# Side-chain substitutions in a minibinder for a DUF1476 protein

The target was a DUF1476 domain-containing protein from Alphaproteobacteria.

Target sequence: MSSFEKREEGFEKKFALDEEQRFKAFARRNKLLGLWAAEKLGLSGDGAAAYAKDVVTADFEESGDGDVLRKVTRDLADKGVSEQDIRVKMDELMAEAAAQVKAGT

Starting binder sequence: PSLEELERRIRAAQRRLAHAEPDEQVRLMGEIMRYEAEFARVAEAKGGDPEDMRLLERLERETLSVFKRAAGRDIDAFLAALDRPAAR

Predicted complex (target, then binder):
């Protein structure tokens, strides 16, 4: 599931963002997700930053199905975190990212 | 704007995106997404011709491909651009 897909039209209505803000919010959500997952992996500092970059980069490496959800689910498989837990967290982080973009724009 | 005009705007912005610096990459993605949304609205208003919808899907895929290559040149710089306020 690409964070850059157009099909998230309902997102604009829910968060009252223009297209540039929506784009920034999706990309920022992926960065925040990476930082959260890094904490679950026991990473900190430069290690956490590097992991967050890997999560964002997963969306960029192929125009196929480079799926951030699949990557994070796989990486956290041994940490007691289910795919559904990750989906819930992604929704929470989407709201956080939207708030950050709206405040900063 | 007509579908032809919107296609021209999208392709022109894609060409700029291919060579853009990170802050401009973010701005151009917003611009392109706006044009793609308008394309969808105009195509729907004209009856939703499958050929128009296939063109939109193709344009959307091209946009993502161009973006991924452009941002991929320096992911750290792109991430930094995400954290900066919109050009004041």
């Amino acid at each position: 599931m690409s964070s850059f897909e157009k099909r998230e039209e309902g997102f604009e209505k829910k968060f009252a963002l223009d297209e540039e803000q929506r784009f920034k919010a999706f990309a920022r959500r992926n960065k925040l997700l990476g930082l959260w997952a890094a904490e679950k992996l026991g990473l900190s500092g430069d290690g956490a930053a590097a992991y967050a970059k890997d999560v964002v980069t997963a969306d960029f490496e192929e125009s196929g199905d480079g799926d951030v959800l699949r990557k994070v689910t796989r990486d956290l498989a041994d940490k007691g975190v289910s795919e559904q837990d990750i989906r819930v967290k992604m929704d929470e982080l989407m709201a956080e990212a939207a708030a950050q973009v709206k405040a900063g724009t | 704007p007509s579908l032809e005009e919107l296609e021209r705007r999208i392709r022109a912005a894609q060409r700029r995106l291919a060579h853009a610096e990170p802050d401009e990459q973010v701005r151009l993605m917003g611009e392109i997404m706006r044009y793609e949304a308008e394309f969808a609205r105009v195509a729907e208003a004209k009856g939703g011709d499958p050929e128009d919808m296939r063109l939109l899907e193709r344009l959307e895929r091209e946009t993502l491909s161009v973006f991924k290559r452009a941002a991929g040149r320096d992911i750290d710089a792109f991430l930094a651009a995400l954290d900066r306020p919109a050009a004041r």

All structures and effects on binding described here were computed, and none has been tested experimentally.

## Helix 4, the tail and helix 1

The first trial put glutamate in place of the binder's Leu82, which was predicted to weaken binding greatly. From helix 4, the leucine had rested against the target's Lys24 and Ala27, with a backbone hydrogen bond to Arg28. With glutamate, the binder could not be placed reliably, suggesting that this site tolerated a charge poorly. The starting design remained the template, the best design so far and the basis for the next trial.

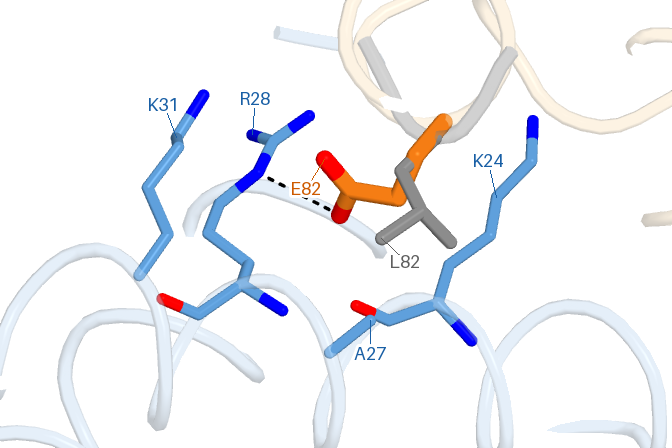
Glutamate (orange) in place of the binder's Leu82 (gray), with target residues Lys24, Ala27, Arg28 and Lys31 in blue. Each close-up shows one of several predicted models, with close polar atoms joined by dashes; the description keeps to bonds found in a majority of the models.

With glutamate in place of Ala12, predicted binding appeared unchanged. Neither side chain at this position in the binder's helix 1 kept any lasting contact with the target, and the template retained alanine.

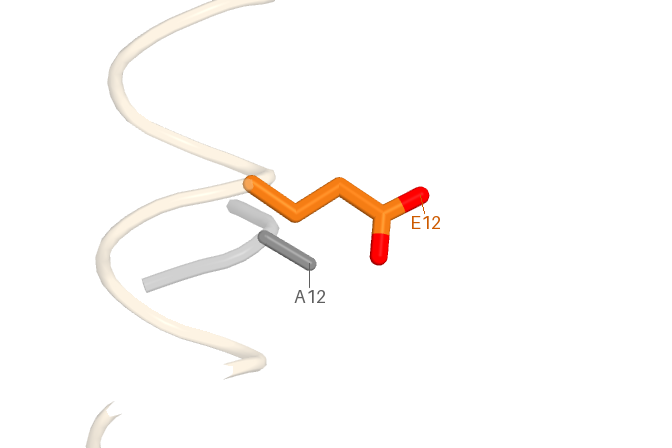
Glutamate in place of Ala12, with no target residue close enough to draw.

With arginine in place of Ala86, the binder was expected to hold the target more tightly than the template did. The alanine, in the binder's tail loop, had only grazed the target's Glu20, Lys24 and Gly104. Arginine formed salt bridges with the target's Asp18 and Glu20, so its length and positive charge probably suited this acidic patch. Arg86 joined the template.

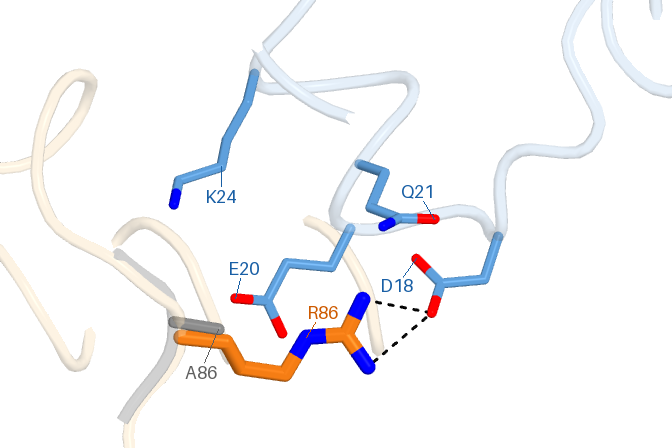
Arginine in place of Ala86, with target residues Asp18, Glu20, Gln21 and Lys24.

For methionine in place of Ile75 together with valine in place of Leu82, the bottom line was improved predicted binding. Met75 kept isoleucine's contacts with the target's Lys53 and Phe60 and traded Thr57 for Val56. Val82 preserved leucine's contacts and also fitted against the target's Arg28. Helix 4 may have sat more snugly, though neither substitution could be credited alone. Both were carried forward.

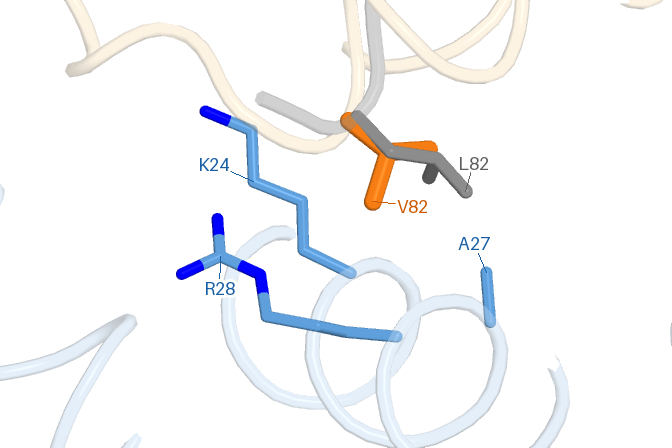
Valine in place of Leu82, with target residues Lys24, Ala27 and Arg28.

A variant with glutamate in place of Ala81 was compared with the template, and its modeled binding was judged worse. Either residue only brushed the target's Lys24. Elsewhere, binder Arg86 lost its salt bridge to target Glu20, and binder Ala71 lost contact with target Phe60, so the cost may have been indirect.

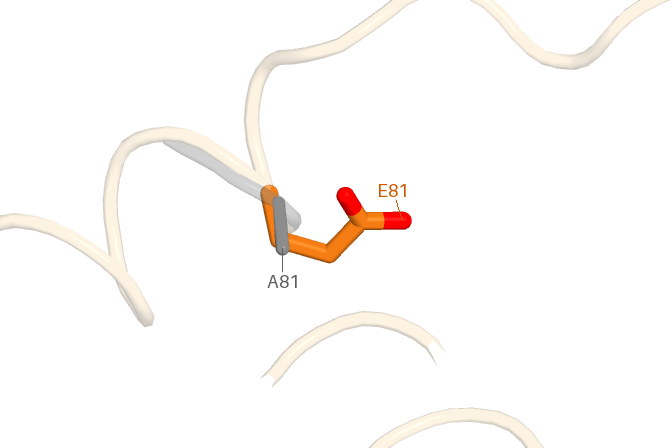
Glutamate in place of Ala81, with no target residue near enough to show.

Tryptophan in place of Asp83 was predicted to improve binding. The aspartate on helix 4 had formed salt bridges with the target's Arg28 and Lys31, whereas tryptophan lay against both residues. Arginine and lysine carry their charges on long hydrocarbon stems, and covering those stems may have been worth more than charge pairing alone. Trp83 entered the template.

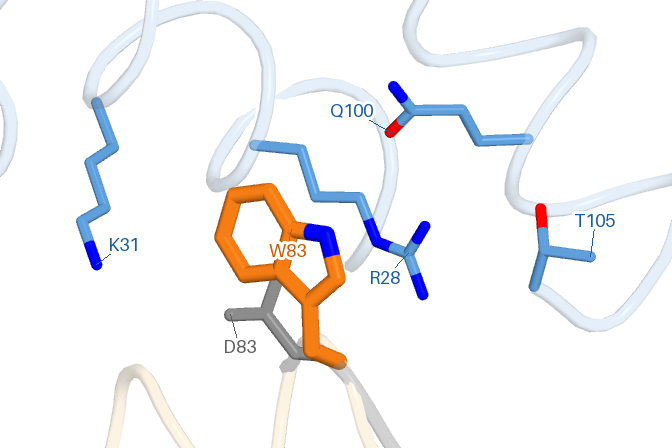
Tryptophan in place of Asp83, with target residues Arg28, Lys31, Gln100 and Thr105.

With leucine in place of Val82 and glutamate in place of Trp83, predicted binding appeared sharply reduced. Glu83 made a salt bridge with the target's Lys31, but both positions lost their hold on its Arg28, and neighboring helix 4 contacts rearranged. Releasing Arg28 was a plausible cause, although the trial could not separate the substitutions. Neither was kept.

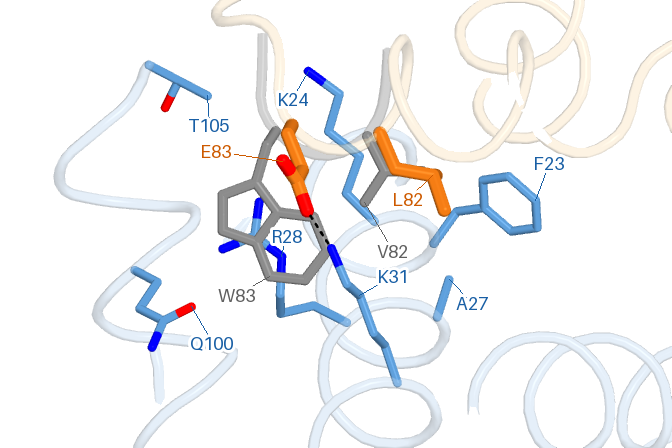
Leucine in place of Val82 and glutamate in place of Trp83, with target residues including Lys24, Ala27, Arg28 and Lys31.

## Helix 2 and the tail

With aspartate in place of Met33, the binder was expected to hold on more loosely than the template. From helix 2, methionine had touched the target's Phe4, Glu19 and Phe23. Aspartate kept the Glu19 contact and gained a salt bridge to the target's Arg22, but lost the aromatic rings. The new charge pair apparently could not replace that nonpolar packing.

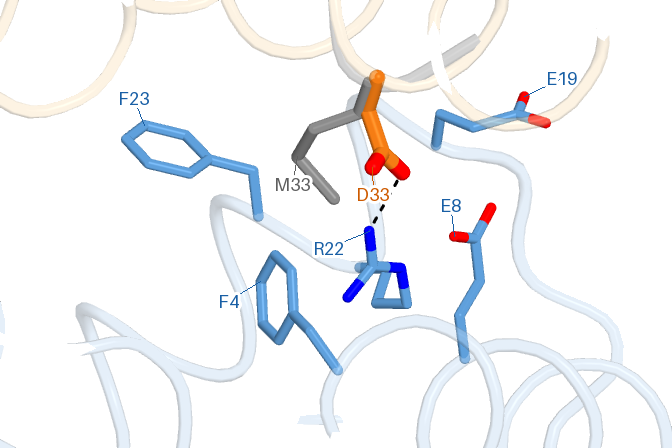
Aspartate in place of Met33, with target residues including Phe4, Glu19, Arg22 and Phe23.

The verdict on glutamine in place of Arg84 was much poorer predicted binding. This tail position kept its backbone hydrogen bond to the target's Lys24, and the binder even gained contacts elsewhere, so the contacts did not explain the drop. The lost positive charge may have mattered.

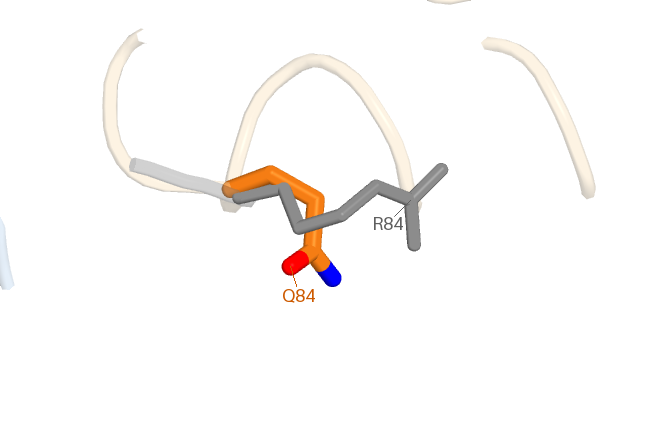
Glutamine in place of Arg84, with no target residue within drawing range.

Set against the template, the variant with threonine in place of Val26 was judged far worse in modeled binding. On helix 2, valine had nestled against the target's Glu20, Phe23 and Lys24. Threonine still touched the latter two and formed a hydrogen bond to Glu20. The side chains are similar in shape, so the likely penalty was drawing a hydroxyl out of water into a site better suited to a methyl group.

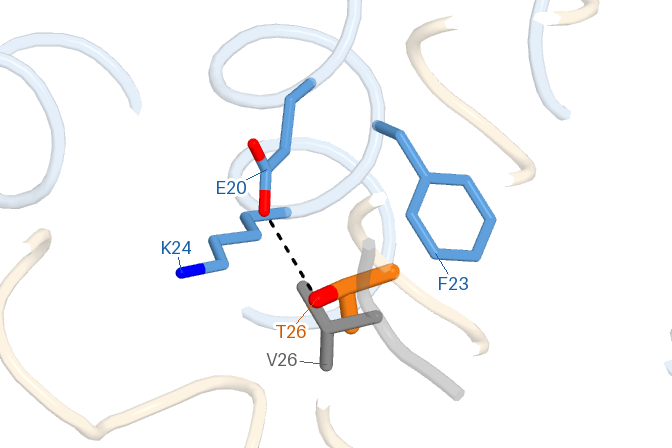
Threonine in place of Val26, with target residues Glu20, Phe23 and Lys24.

Glutamine in place of Ala40 had essentially no predicted effect on binding. The helix 2 alanine had touched the target's Met1, while glutamine found no consistent partner. That contact with the end of the target chain seemed dispensable, and the template stayed as it was.

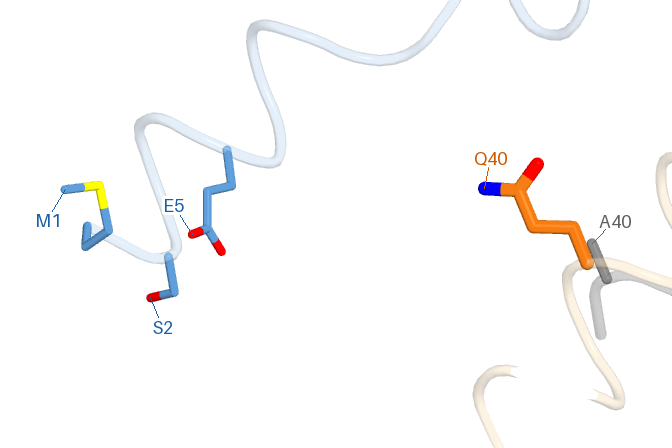
Glutamine in place of Ala40, with target residues Met1, Ser2 and Glu5.

With glutamate in place of Arg84, computed binding appeared greatly reduced. The backbone hydrogen bond to the target's Lys24 disappeared, leaving only a glancing contact with its Thr105. Since glutamine had kept that bond and also fared badly, the common factor was more likely the loss of arginine's charge or reach.

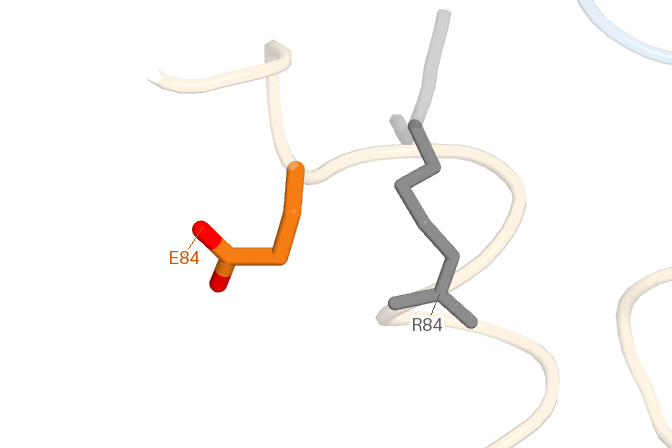
Glutamate in place of Arg84, with the old binder laid onto the new pose and no target residue close enough to draw.

With phenylalanine in place of Arg34, the binder was expected to hold on about as tightly as the template. The ring kept this helix 2 position's contact with the target's Glu19 and added Glu12. The pose shifted, however, and binder Phe67 left target Phe23 while binder Phe78 reached target Phe60, among other exchanges. Gains and losses may have canceled out, and Arg34 stayed.

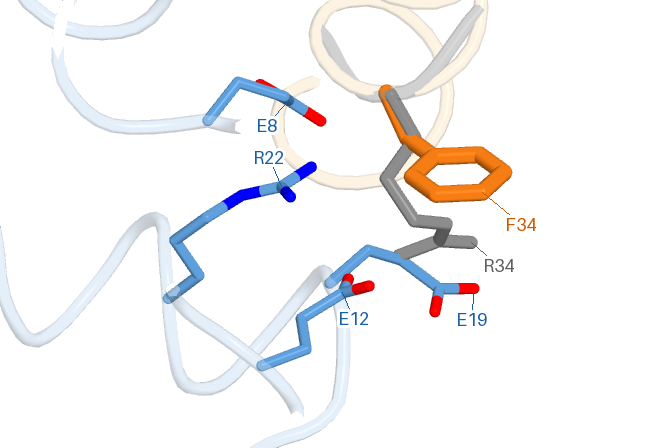
Phenylalanine in place of Arg34, with the old binder laid onto the new pose beside target residues Glu8, Glu12, Glu19 and Arg22.

Asparagine in place of Arg86 came down to much poorer predicted binding. The tail's salt bridges to the target's Asp18 and Glu20 gave way to a hydrogen bond with its Lys24. Like the earlier alanine, asparagine is short and neutral, which supported the idea that this patch favored a long, positive side chain.

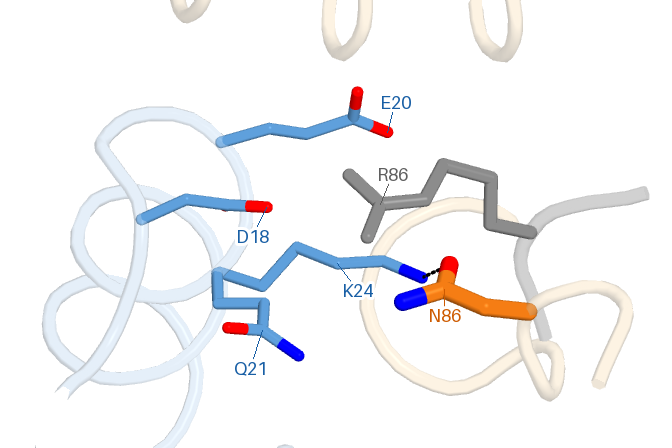
Asparagine in place of Arg86, with target residues Asp18, Glu20, Gln21 and Lys24.

The variant with glutamine in place of Val26 was judged far worse than the template in predicted binding. Valine had fitted against the target's Glu20, Phe23 and Lys24, but glutamine yielded no dependable arrangement of the complex. Taken with the threonine result, this pointed to a need for a compact, nonpolar residue.

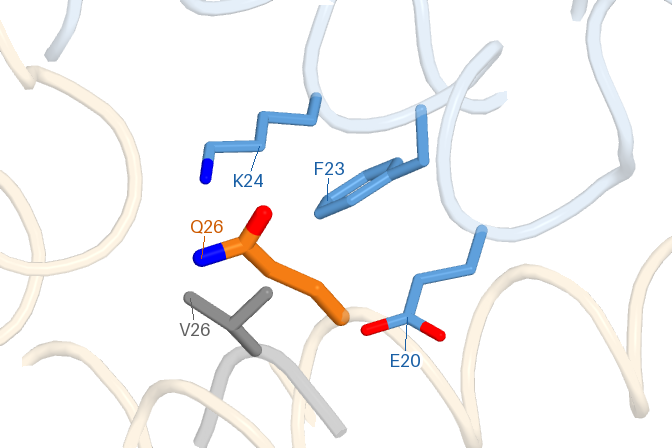
Glutamine in place of Val26, with target residues Glu20, Phe23 and Lys24.

## Helices 3, 1 and 4

Leucine in place of Phe67 was predicted to strengthen binding. From helix 3, both side chains touched the target's Phe23 and Phe60. Around them, binder Lys68 reached target Glu61, binder Phe78 exchanged target Ala27 for Phe60, and binder Met75 let go of Phe60. The smaller leucine may have let its neighbors settle while keeping the site hydrophobic. Leu67 became part of the template.

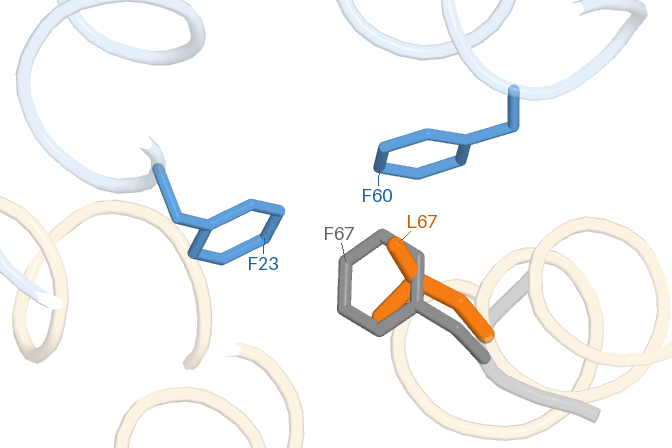
Leucine in place of Phe67, with target residues Phe23 and Phe60.

With isoleucine in place of Arg9 and glutamate in place of Trp83, predicted binding appeared unchanged, and neither was adopted. Position 9, in the binder's helix 1, had no stable target contact before or after. Glu83 kept tryptophan's packing and backbone hydrogen bond with the target's Arg28 and formed a salt bridge to Lys31, although binder Leu79 lost its Lys31 contact and binder Val82 its backbone bond to Arg28. This hinted that the earlier pairing of Glu83 with Leu82 had suffered from the leucine or the combination, but the templates differed and glutamate was never tried alone.

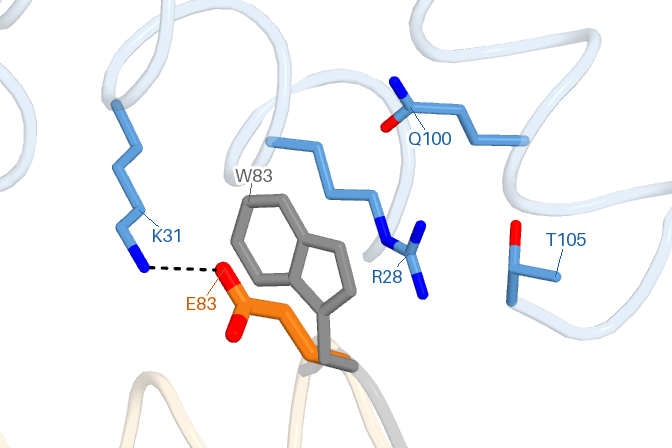
Glutamate in place of Trp83, with target residues Arg28, Lys31, Gln100 and Thr105.

## The whole interface

The best design overall had this sequence: PSLEELERRIRAAQRRLAHAEPDEQVRLMGEIMRYEAEFARVAEAKGGDPEDMRLLERLERETLSVLKRAAGRDMDAFLAAVWRPRAR

It differed from the start by carrying Leu67, Met75, Val82, Trp83 and Arg86. Its predicted binding was far better, and its interface was modeled with confidence.

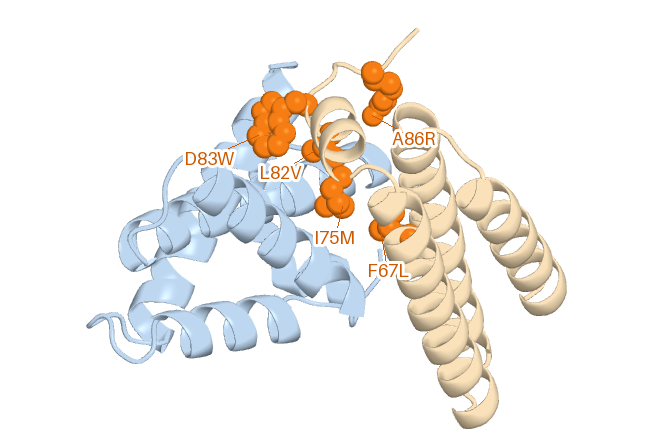
The final complex, with the target in pale blue, the binder in pale orange and the side chains that differ from the start as orange spheres.

The predictions favored a binder that covered the target's Phe23 and Phe60 with nonpolar side chains: compact valine at 26, methionine at 33, and leucine over phenylalanine at 67. The binder's Met29 and Phe78 also lined this surface but were never varied. Along helix 4, Met75 and Val82 were favored as a pair, as was a residue at 83 that lay against the target's Arg28, a role filled by tryptophan and, in one setting, glutamate. In the tail, arginine was preferred at 86, facing the target's Asp18 and Glu20, and at 84, for less clear reasons.

Binder positions 12, 34 and 40 tolerated the substitutions tried without benefiting. The predictions argued against polar residues at 26, acidic residues at 33, 81 or 82, and giving up the arginine at either 84 or 86.